Interviewer: The target is the Rho-binding antiterminator from Pseudoalteromonas: MTYLPIKCGDYDQLELYCMRANKVTITLDTQTLVGVAKTLENIKGEGEFLVLQEPTNKIIKIRLDKIKTISLA

The starting nanobody, numbered sequentially along the chain, is: QVQLQESGGGLVQAGGSLRLSCAASGRTESLLRMGWFRQAPGKEREFVAAIYLASGFANYADSVKGRFTISRDNAKNTVYLQMNSLKPEDTAVYYCAARGLLSSRGEFDYWGQGTQVTVSS

Modelled complex:
Amino acid sequence: MTYLPIKCGDYDQLELYCMRANKVTITLDTQTLVGVAKTLENIKGEGEFLVLQEPTNKIIKIRLDKIKTISLA
Amino acid sequence: QVQLQESGGGLVQAGGSLRLSCAASGRTESLLRMGWFRQAPGKEREFVAAIYLASGFANYADSVKGRFTISRDNAKNTVYLQMNSLKPEDTAVYYCAARGLLSSRGEFDYWGQGTQVTVSS
């Protein structure tokens, strides 16, 4: 399994995770999140986000520049 | 197995606007991303904008941010490039491009024949 930090070319992989509804593990500065990738969003004035559904069914939005790593769970 | 047809190019005064369209036909259900490139005479082709068809997530070259907007209409298999505040340096042939799930990472596999945009001062 490829383990990569987020780079400009990785937007394709993020889109594919969302299209395929993959469960992913995401590391941020101080925490790790697990959930199903739902979609990508541009929010004007706020940036670019991954929309994740956690196992509790909670929806969270993670700014892409905060993601240190992402991989299949 | 995908054909791309651009339209909407033409002549426009500096400061004006144009809207380009690119209709995709054939096996469009496998497309991941569509976008626009442009090439001015004597220059290399450059990226302008692209959009991911499922999410609607879009990226832009720095030279066009704030002036150009890419959008898509999945029901019509069409993407649009709204070009505002046009400058003479935007003069180029604009090519629609598309990439499917099976292509090499980062490469656009399908290309239209191009549409001329000319911005006069």

Designer: All structures and effects on binding here are computational predictions, not measurements.

Interviewer: The first round puts phenylalanine in place of the binder's Leu101, a CDR3 residue that rests against the target's Met19. What happens?

Designer: The variant is expected to be a weaker binder than its parent, the starting design, so we keep leucine. It has no reliable pose to inspect, but a rigid ring may fit less easily beside that helix.

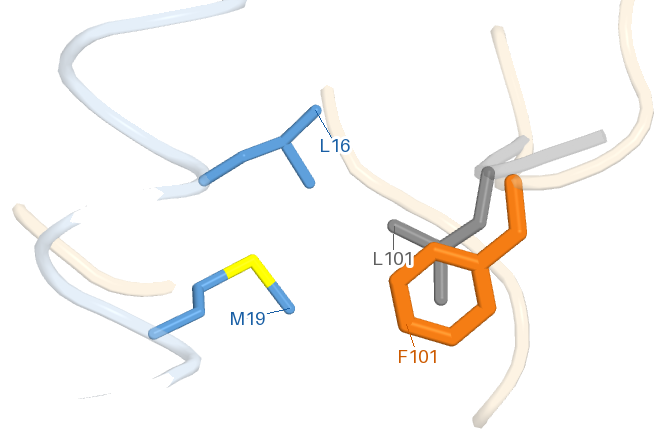
Phenylalanine in place of Leu101 near the target's Leu16 and Met19, with the old side chain gray, the new one orange and target residues blue. The close-ups each come from a single predicted structure, whose polar contacts are dashed; the description keeps to bonds found in a majority of the models.

Interviewer: Next come isoleucine in place of Tyr52 and tyrosine in place of Arg99. Tyr52, in CDR2, lies against the target's Tyr11, Asp12 and Glu15 and hydrogen-bonds to Asp12. Arg99, in CDR3, forms a salt bridge with that same aspartate.

Designer: We expect a weaker binder, and the parent stays. The pose is uncertain. Isoleucine has no hydroxyl and tyrosine no positive charge, so Asp12 probably loses both partners, though this pair cannot show which matters more.

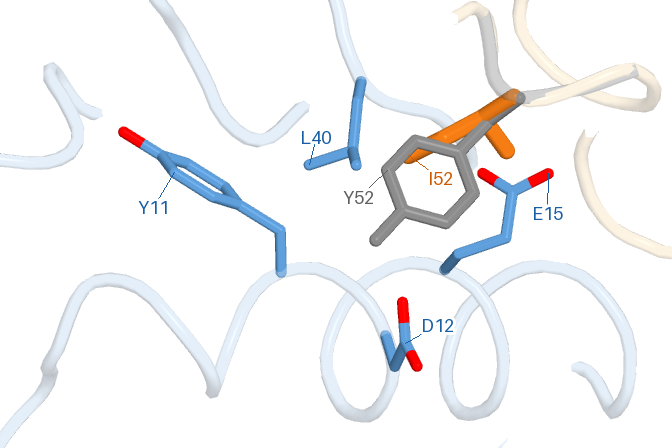
Isoleucine in place of Tyr52, with the target's Tyr11, Asp12, Glu15 and Leu40.

Interviewer: What about tyrosine in place of Arg99 alone, changing only the salt bridge partner of Asp12?

Designer: That too is expected to be a weaker binder, with no dependable pose, and is dropped. Even with Tyr52 intact, a neutral ring seems a poor substitute for a positive charge facing the carboxylate.

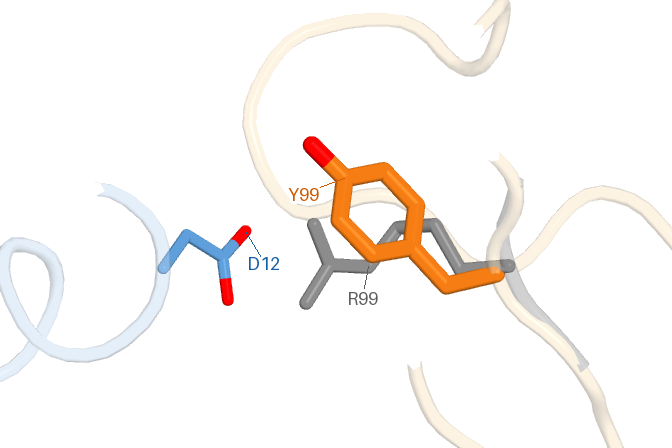
Tyrosine in place of Arg99, with the target's Asp12.

Interviewer: And lysine in place of Tyr52, whose ring sits by the target's Tyr11 and the acidic Asp12 and Glu15?

Designer: The prediction is a weaker binder, so tyrosine remains. The placement is unresolved. Lysine suits the local charge, but presumably cannot supply a broad packing surface and a precisely held hydrogen bond donor as tyrosine does.

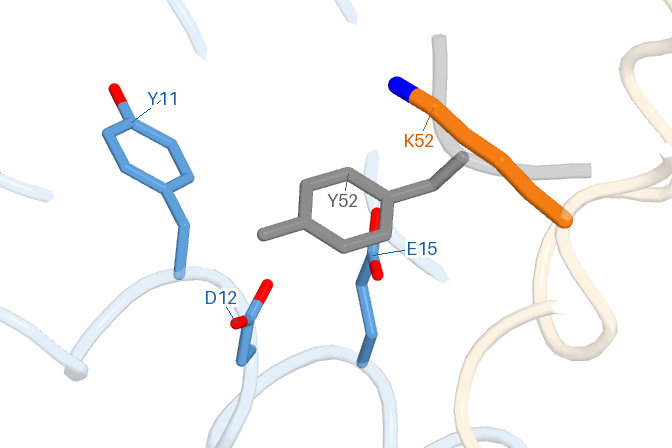
Lysine in place of Tyr52, with the target's Tyr11, Asp12 and Glu15.

Interviewer: Now we have isoleucine in place of Arg99, with asparagine in place of Gly106. Both are in CDR3, where the arginine pairs with the target's Asp12 and the glycine only grazes it.

Designer: Expect a weaker binder; neither mutation is kept. No trustworthy pose emerges. Losing the salt bridge could be enough, although replacing a flexible glycine might also disturb the loop.

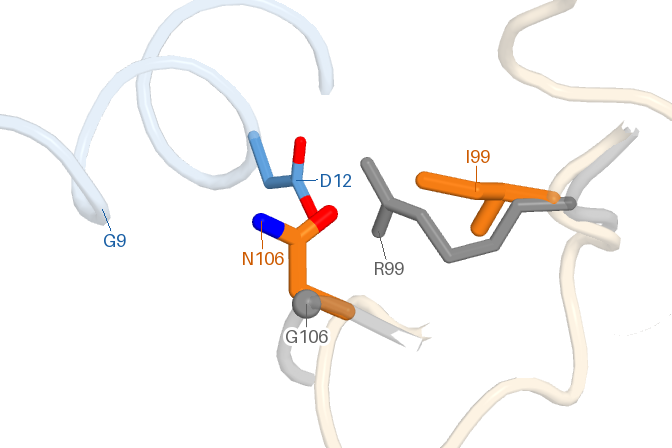
Isoleucine in place of Arg99 and asparagine in place of Gly106, with the target's Gly9 and Asp12.

Interviewer: In CDR2, Ser55 hydrogen-bonds to the target's Glu15 through both backbone and side chain, and touches Leu40. How does threonine in place of Ser55 fare?

Designer: It is expected to be a stronger binder and becomes the parent. Thr55 retains those interactions and adds packing against the target's Glu15, Cys18 and Thr39. Its extra methyl group probably fills space between the target's helix and strand while the hydroxyl goes on serving Glu15.

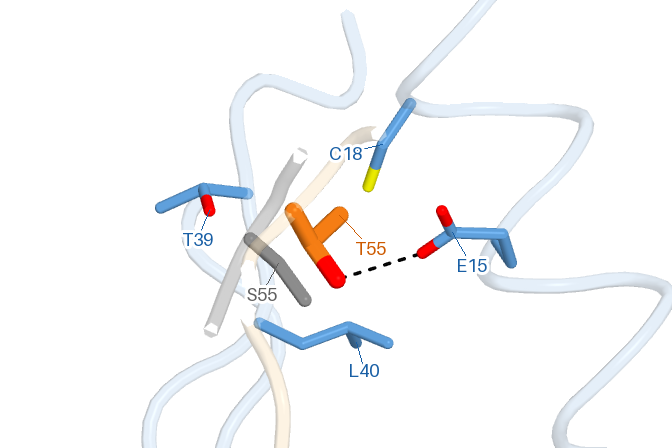
Threonine in place of Ser55, with the target's Glu15, Cys18, Thr39 and Leu40.

Interviewer: What of serine in place of Arg105, a CDR3 residue with no consistent target contact?

Designer: A much weaker binder is expected, so Arg105 stays. The variant has no convincing pose, and the contacts don't explain the loss.

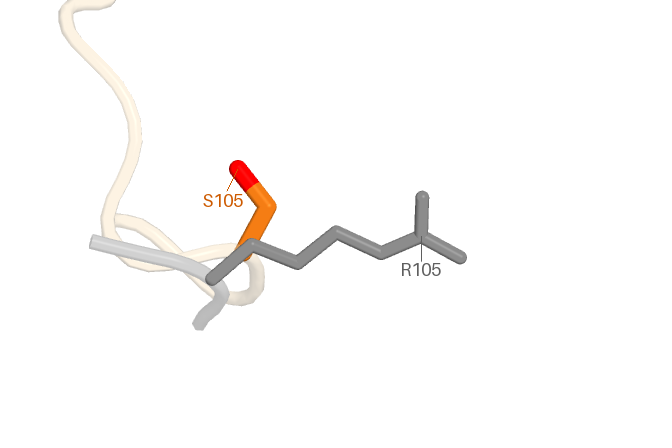
Serine in place of Arg105, with no target residue near enough to draw.

Interviewer: Suppose serine in place of Arg105 comes with threonine in place of Leu102. Neither original CDR3 residue holds a steady contact with the target.

Designer: Together they are expected to give a stronger binder, and both enter the parent. Ser105 just brushes the target's Gly9, while Thr102 makes no lasting contact. Since serine alone fares badly, the residue at 102 evidently changes its effect, perhaps through loop shape. Direct contacts offer little explanation.

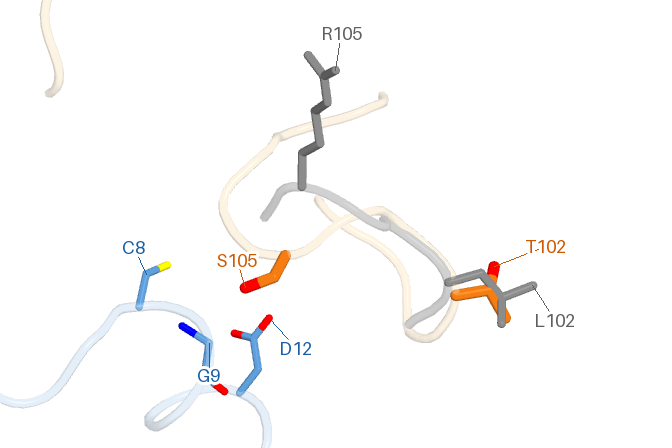
Threonine in place of Leu102 and serine in place of Arg105, with the target's Cys8, Gly9 and Asp12.

Interviewer: Back in CDR2, take lysine in place of Tyr52 plus glutamate in place of Asn59. The tyrosine still contacts the target's Tyr11, Asp12 and Glu15, and the asparagine lightly touches Glu48.

Designer: This is expected to be a far weaker binder, and we discard it. Its pose is unreliable. Lysine at 52 is already unfavorable alone, and a negative charge near Glu48 might add repulsion, but that contribution isn't isolated.

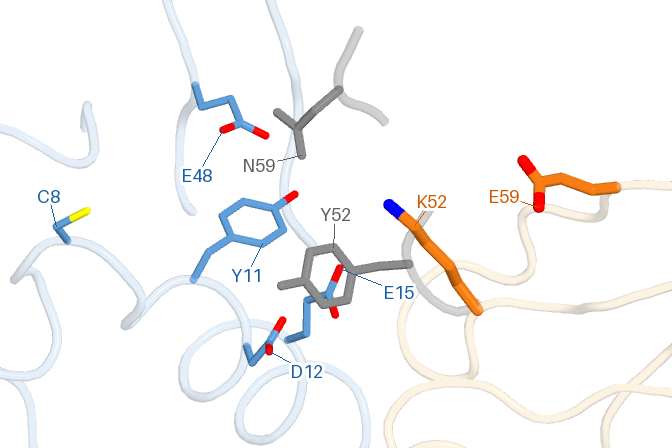
Lysine in place of Tyr52 and glutamate in place of Asn59, with the target's Tyr11, Asp12, Glu15 and Glu48.

Interviewer: Ala54, also in CDR2, touches the target's Met19 and makes a backbone hydrogen bond to Glu15. What does phenylalanine in place of Ala54 do?

Designer: We expect a stronger binder, and carry it forward. Phe54 preserves the backbone bond and lies against both Cys18 and Met19. Sulfur-containing side chains pack well with aromatic rings, and this ring likely covers helix surface that alanine cannot reach.

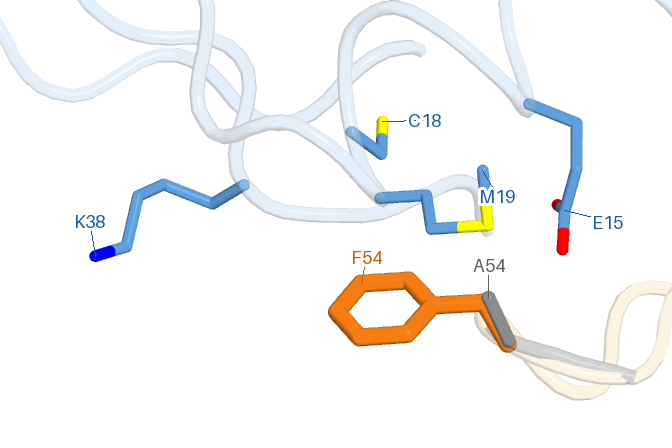
Phenylalanine in place of Ala54, with the target's Glu15, Cys18, Met19 and Lys38.

Interviewer: Then consider leucine in place of Phe54, with asparagine in place of Leu101. The ring covers the target's Cys18 and Met19, and in this parent Leu101 leans on Leu16.

Designer: The pair is expected to make a much weaker binder, so the parent stands. No pose is well supported. One mutation removes a flat ring and the other puts a polar group by a hydrophobic neighbor; either could be responsible.

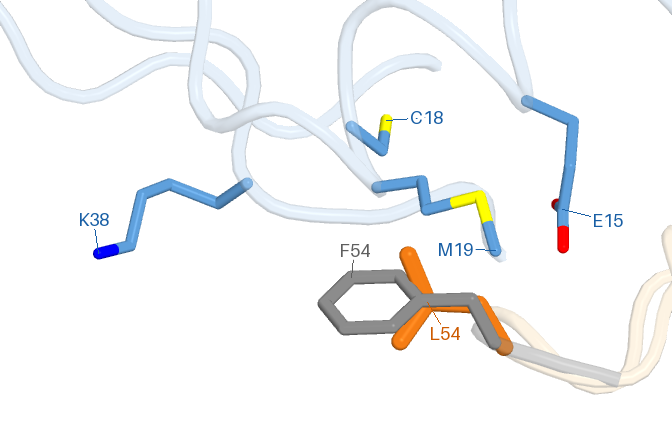
Leucine in place of Phe54, with the target's Glu15, Cys18, Met19 and Lys38.

Interviewer: How about arginine in place of Phe57 and isoleucine in place of Ser105? Phe57, in CDR2, nestles among the target's Tyr11, Leu40, Glu41, Asn42 and Glu48, whereas Ser105 now has no stable contact.

Designer: A far weaker binder is the expectation, and both are left out. The pose is in doubt. Despite the nearby glutamates, arginine may not reproduce the ring's packing against Tyr11 and Leu40. Isoleucine could also be unsettling CDR3.

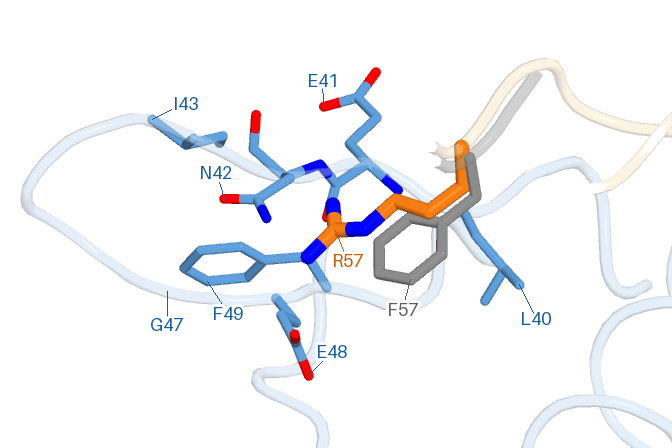
Arginine in place of Phe57, with target residues including Leu40, Glu41, Asn42 and Glu48.

Interviewer: Thr55 hydrogen-bonds to the target's Glu15 and fits against Cys18, Thr39 and Leu40. What follows from alanine in place of Thr55?

Designer: That is expected to be a weaker binder, so threonine stays. Ala55 keeps the backbone bond and the Leu40 contact, but loses the side-chain hydrogen bond and the other packing. Taken with serine, this suggests that both hydroxyl and methyl contribute.

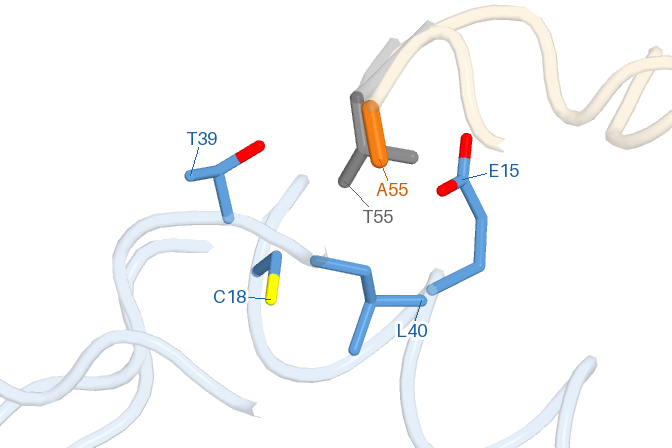
Alanine in place of Thr55, with the target's Glu15, Cys18, Thr39 and Leu40.

Interviewer: And arginine in place of Ser105, restoring the original residue where serine makes no regular contact?

Designer: It is expected to bind about as well as the parent, which keeps serine. Arg105 forms a salt bridge with the target's Asp10, but an exposed ion pair may gain little over contact with water. With Thr102 and Phe54 present, either residue appears acceptable.

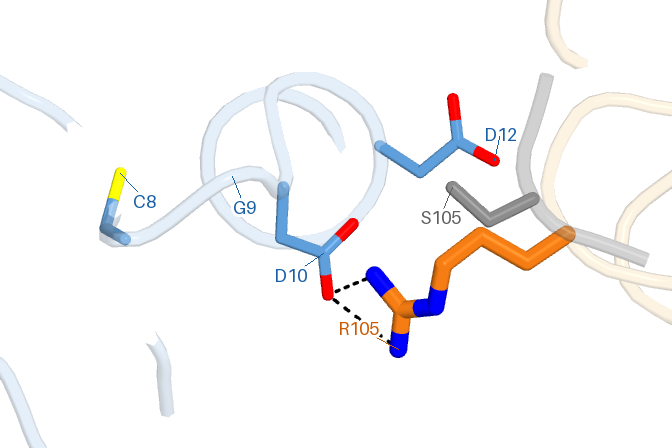
Arginine in place of Ser105, with the target's Cys8, Gly9, Asp10 and Asp12.

Interviewer: This round has arginine in place of Phe54, the ring on the target's Cys18 and Met19, and histidine in place of Arg99, the partner of Asp12.

Designer: The result is expected to be a much weaker binder, and is set aside. It lacks a credible pose. Arginine brings charge to a nonpolar patch, while histidine is shorter than the arginine it replaces and mostly neutral. Both plausibly hurt, in unknown shares.

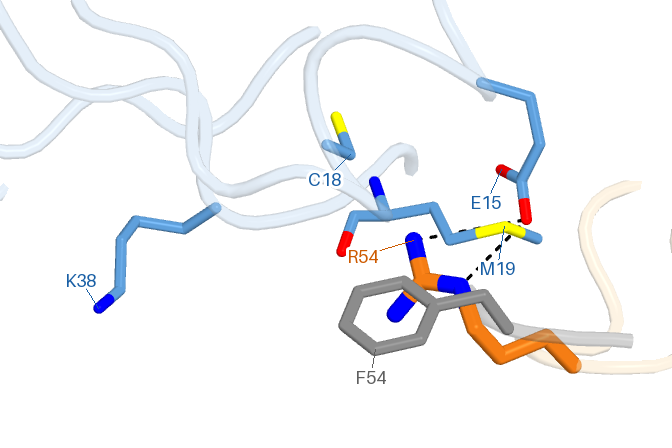
Arginine in place of Phe54, with the target's Glu15, Cys18, Met19 and Lys38.

Interviewer: What about valine in place of Phe54, changing only the side chain over the target's Cys18 and Met19?

Designer: We expect a far weaker binder, so phenylalanine remains. Val54 keeps the backbone bond to Glu15 and touches Met19, but no longer reaches Cys18. A backbone hydrogen bond from the binder's Ala58 to the target's Asn42 appears without making up the loss. Being hydrophobic seems insufficient here; reach and shape probably matter too.

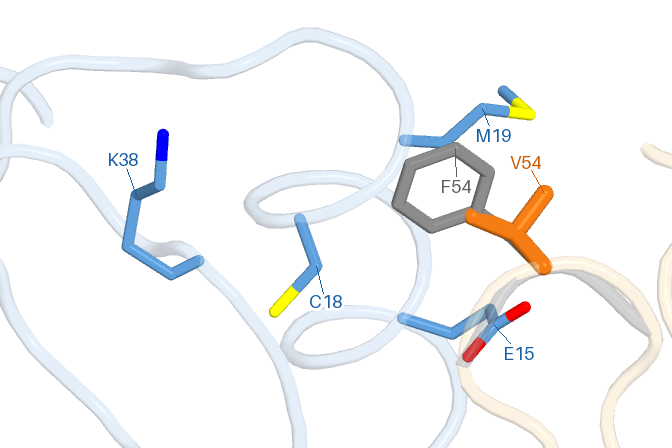
Valine in place of Phe54, with the target's Glu15, Cys18, Met19 and Lys38.

Interviewer: Which design comes out best overall?

Designer: The one carrying Phe54, Thr55, Thr102 and Ser105. It is expected to be a much stronger binder than the start, though its predicted interface is only moderately confident. Its sequence is: QVQLQESGGGLVQAGGSLRLSCAASGRTESLLRMGWFRQAPGKEREFVAAIYLFTGFANYADSVKGRFTISRDNAKNTVYLQMNSLKPEDTAVYYCAARGLTSSSGEFDYWGQGTQVTVSS

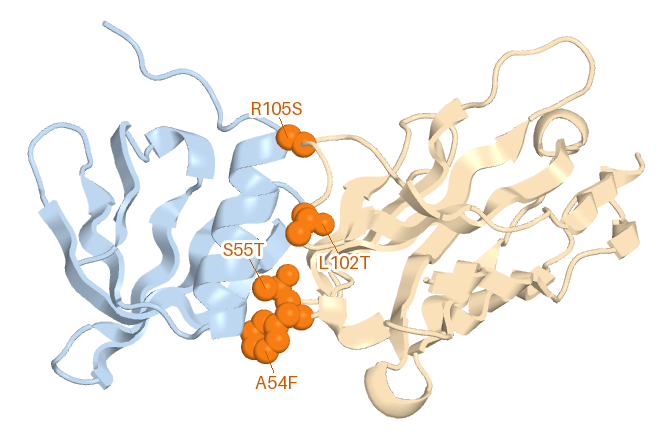
The final complex, with the target pale blue, the binder pale orange and the side chains that differ from the start as orange spheres.

Interviewer: So what does this target want from a binder?

Designer: The predictions favor polar partners for its acidic helix residues, surrounded by close packing. On the binder, that means tyrosine at 52 and arginine at 99 for the target's Asp12, threonine at 55 for Glu15 and the space beside it, and an aromatic ring at 54 over Cys18 and Met19. They also favor keeping Phe57 against Tyr11 and the strand around Leu40, though it is only changed in a pair, and leucine at 101 by Leu16. The binder's Leu32, in CDR1, packs on Asp12, Glu15 and Leu16 but is untested.

They disfavor shrinking 54 or 55, enlarging 101 to a ring, removing the charge at 99, or trading an interface ring for a positive charge just because acids are nearby. Positions 102 and 105 are best judged together, since serine at 105 is favored only with threonine at 102 alongside it.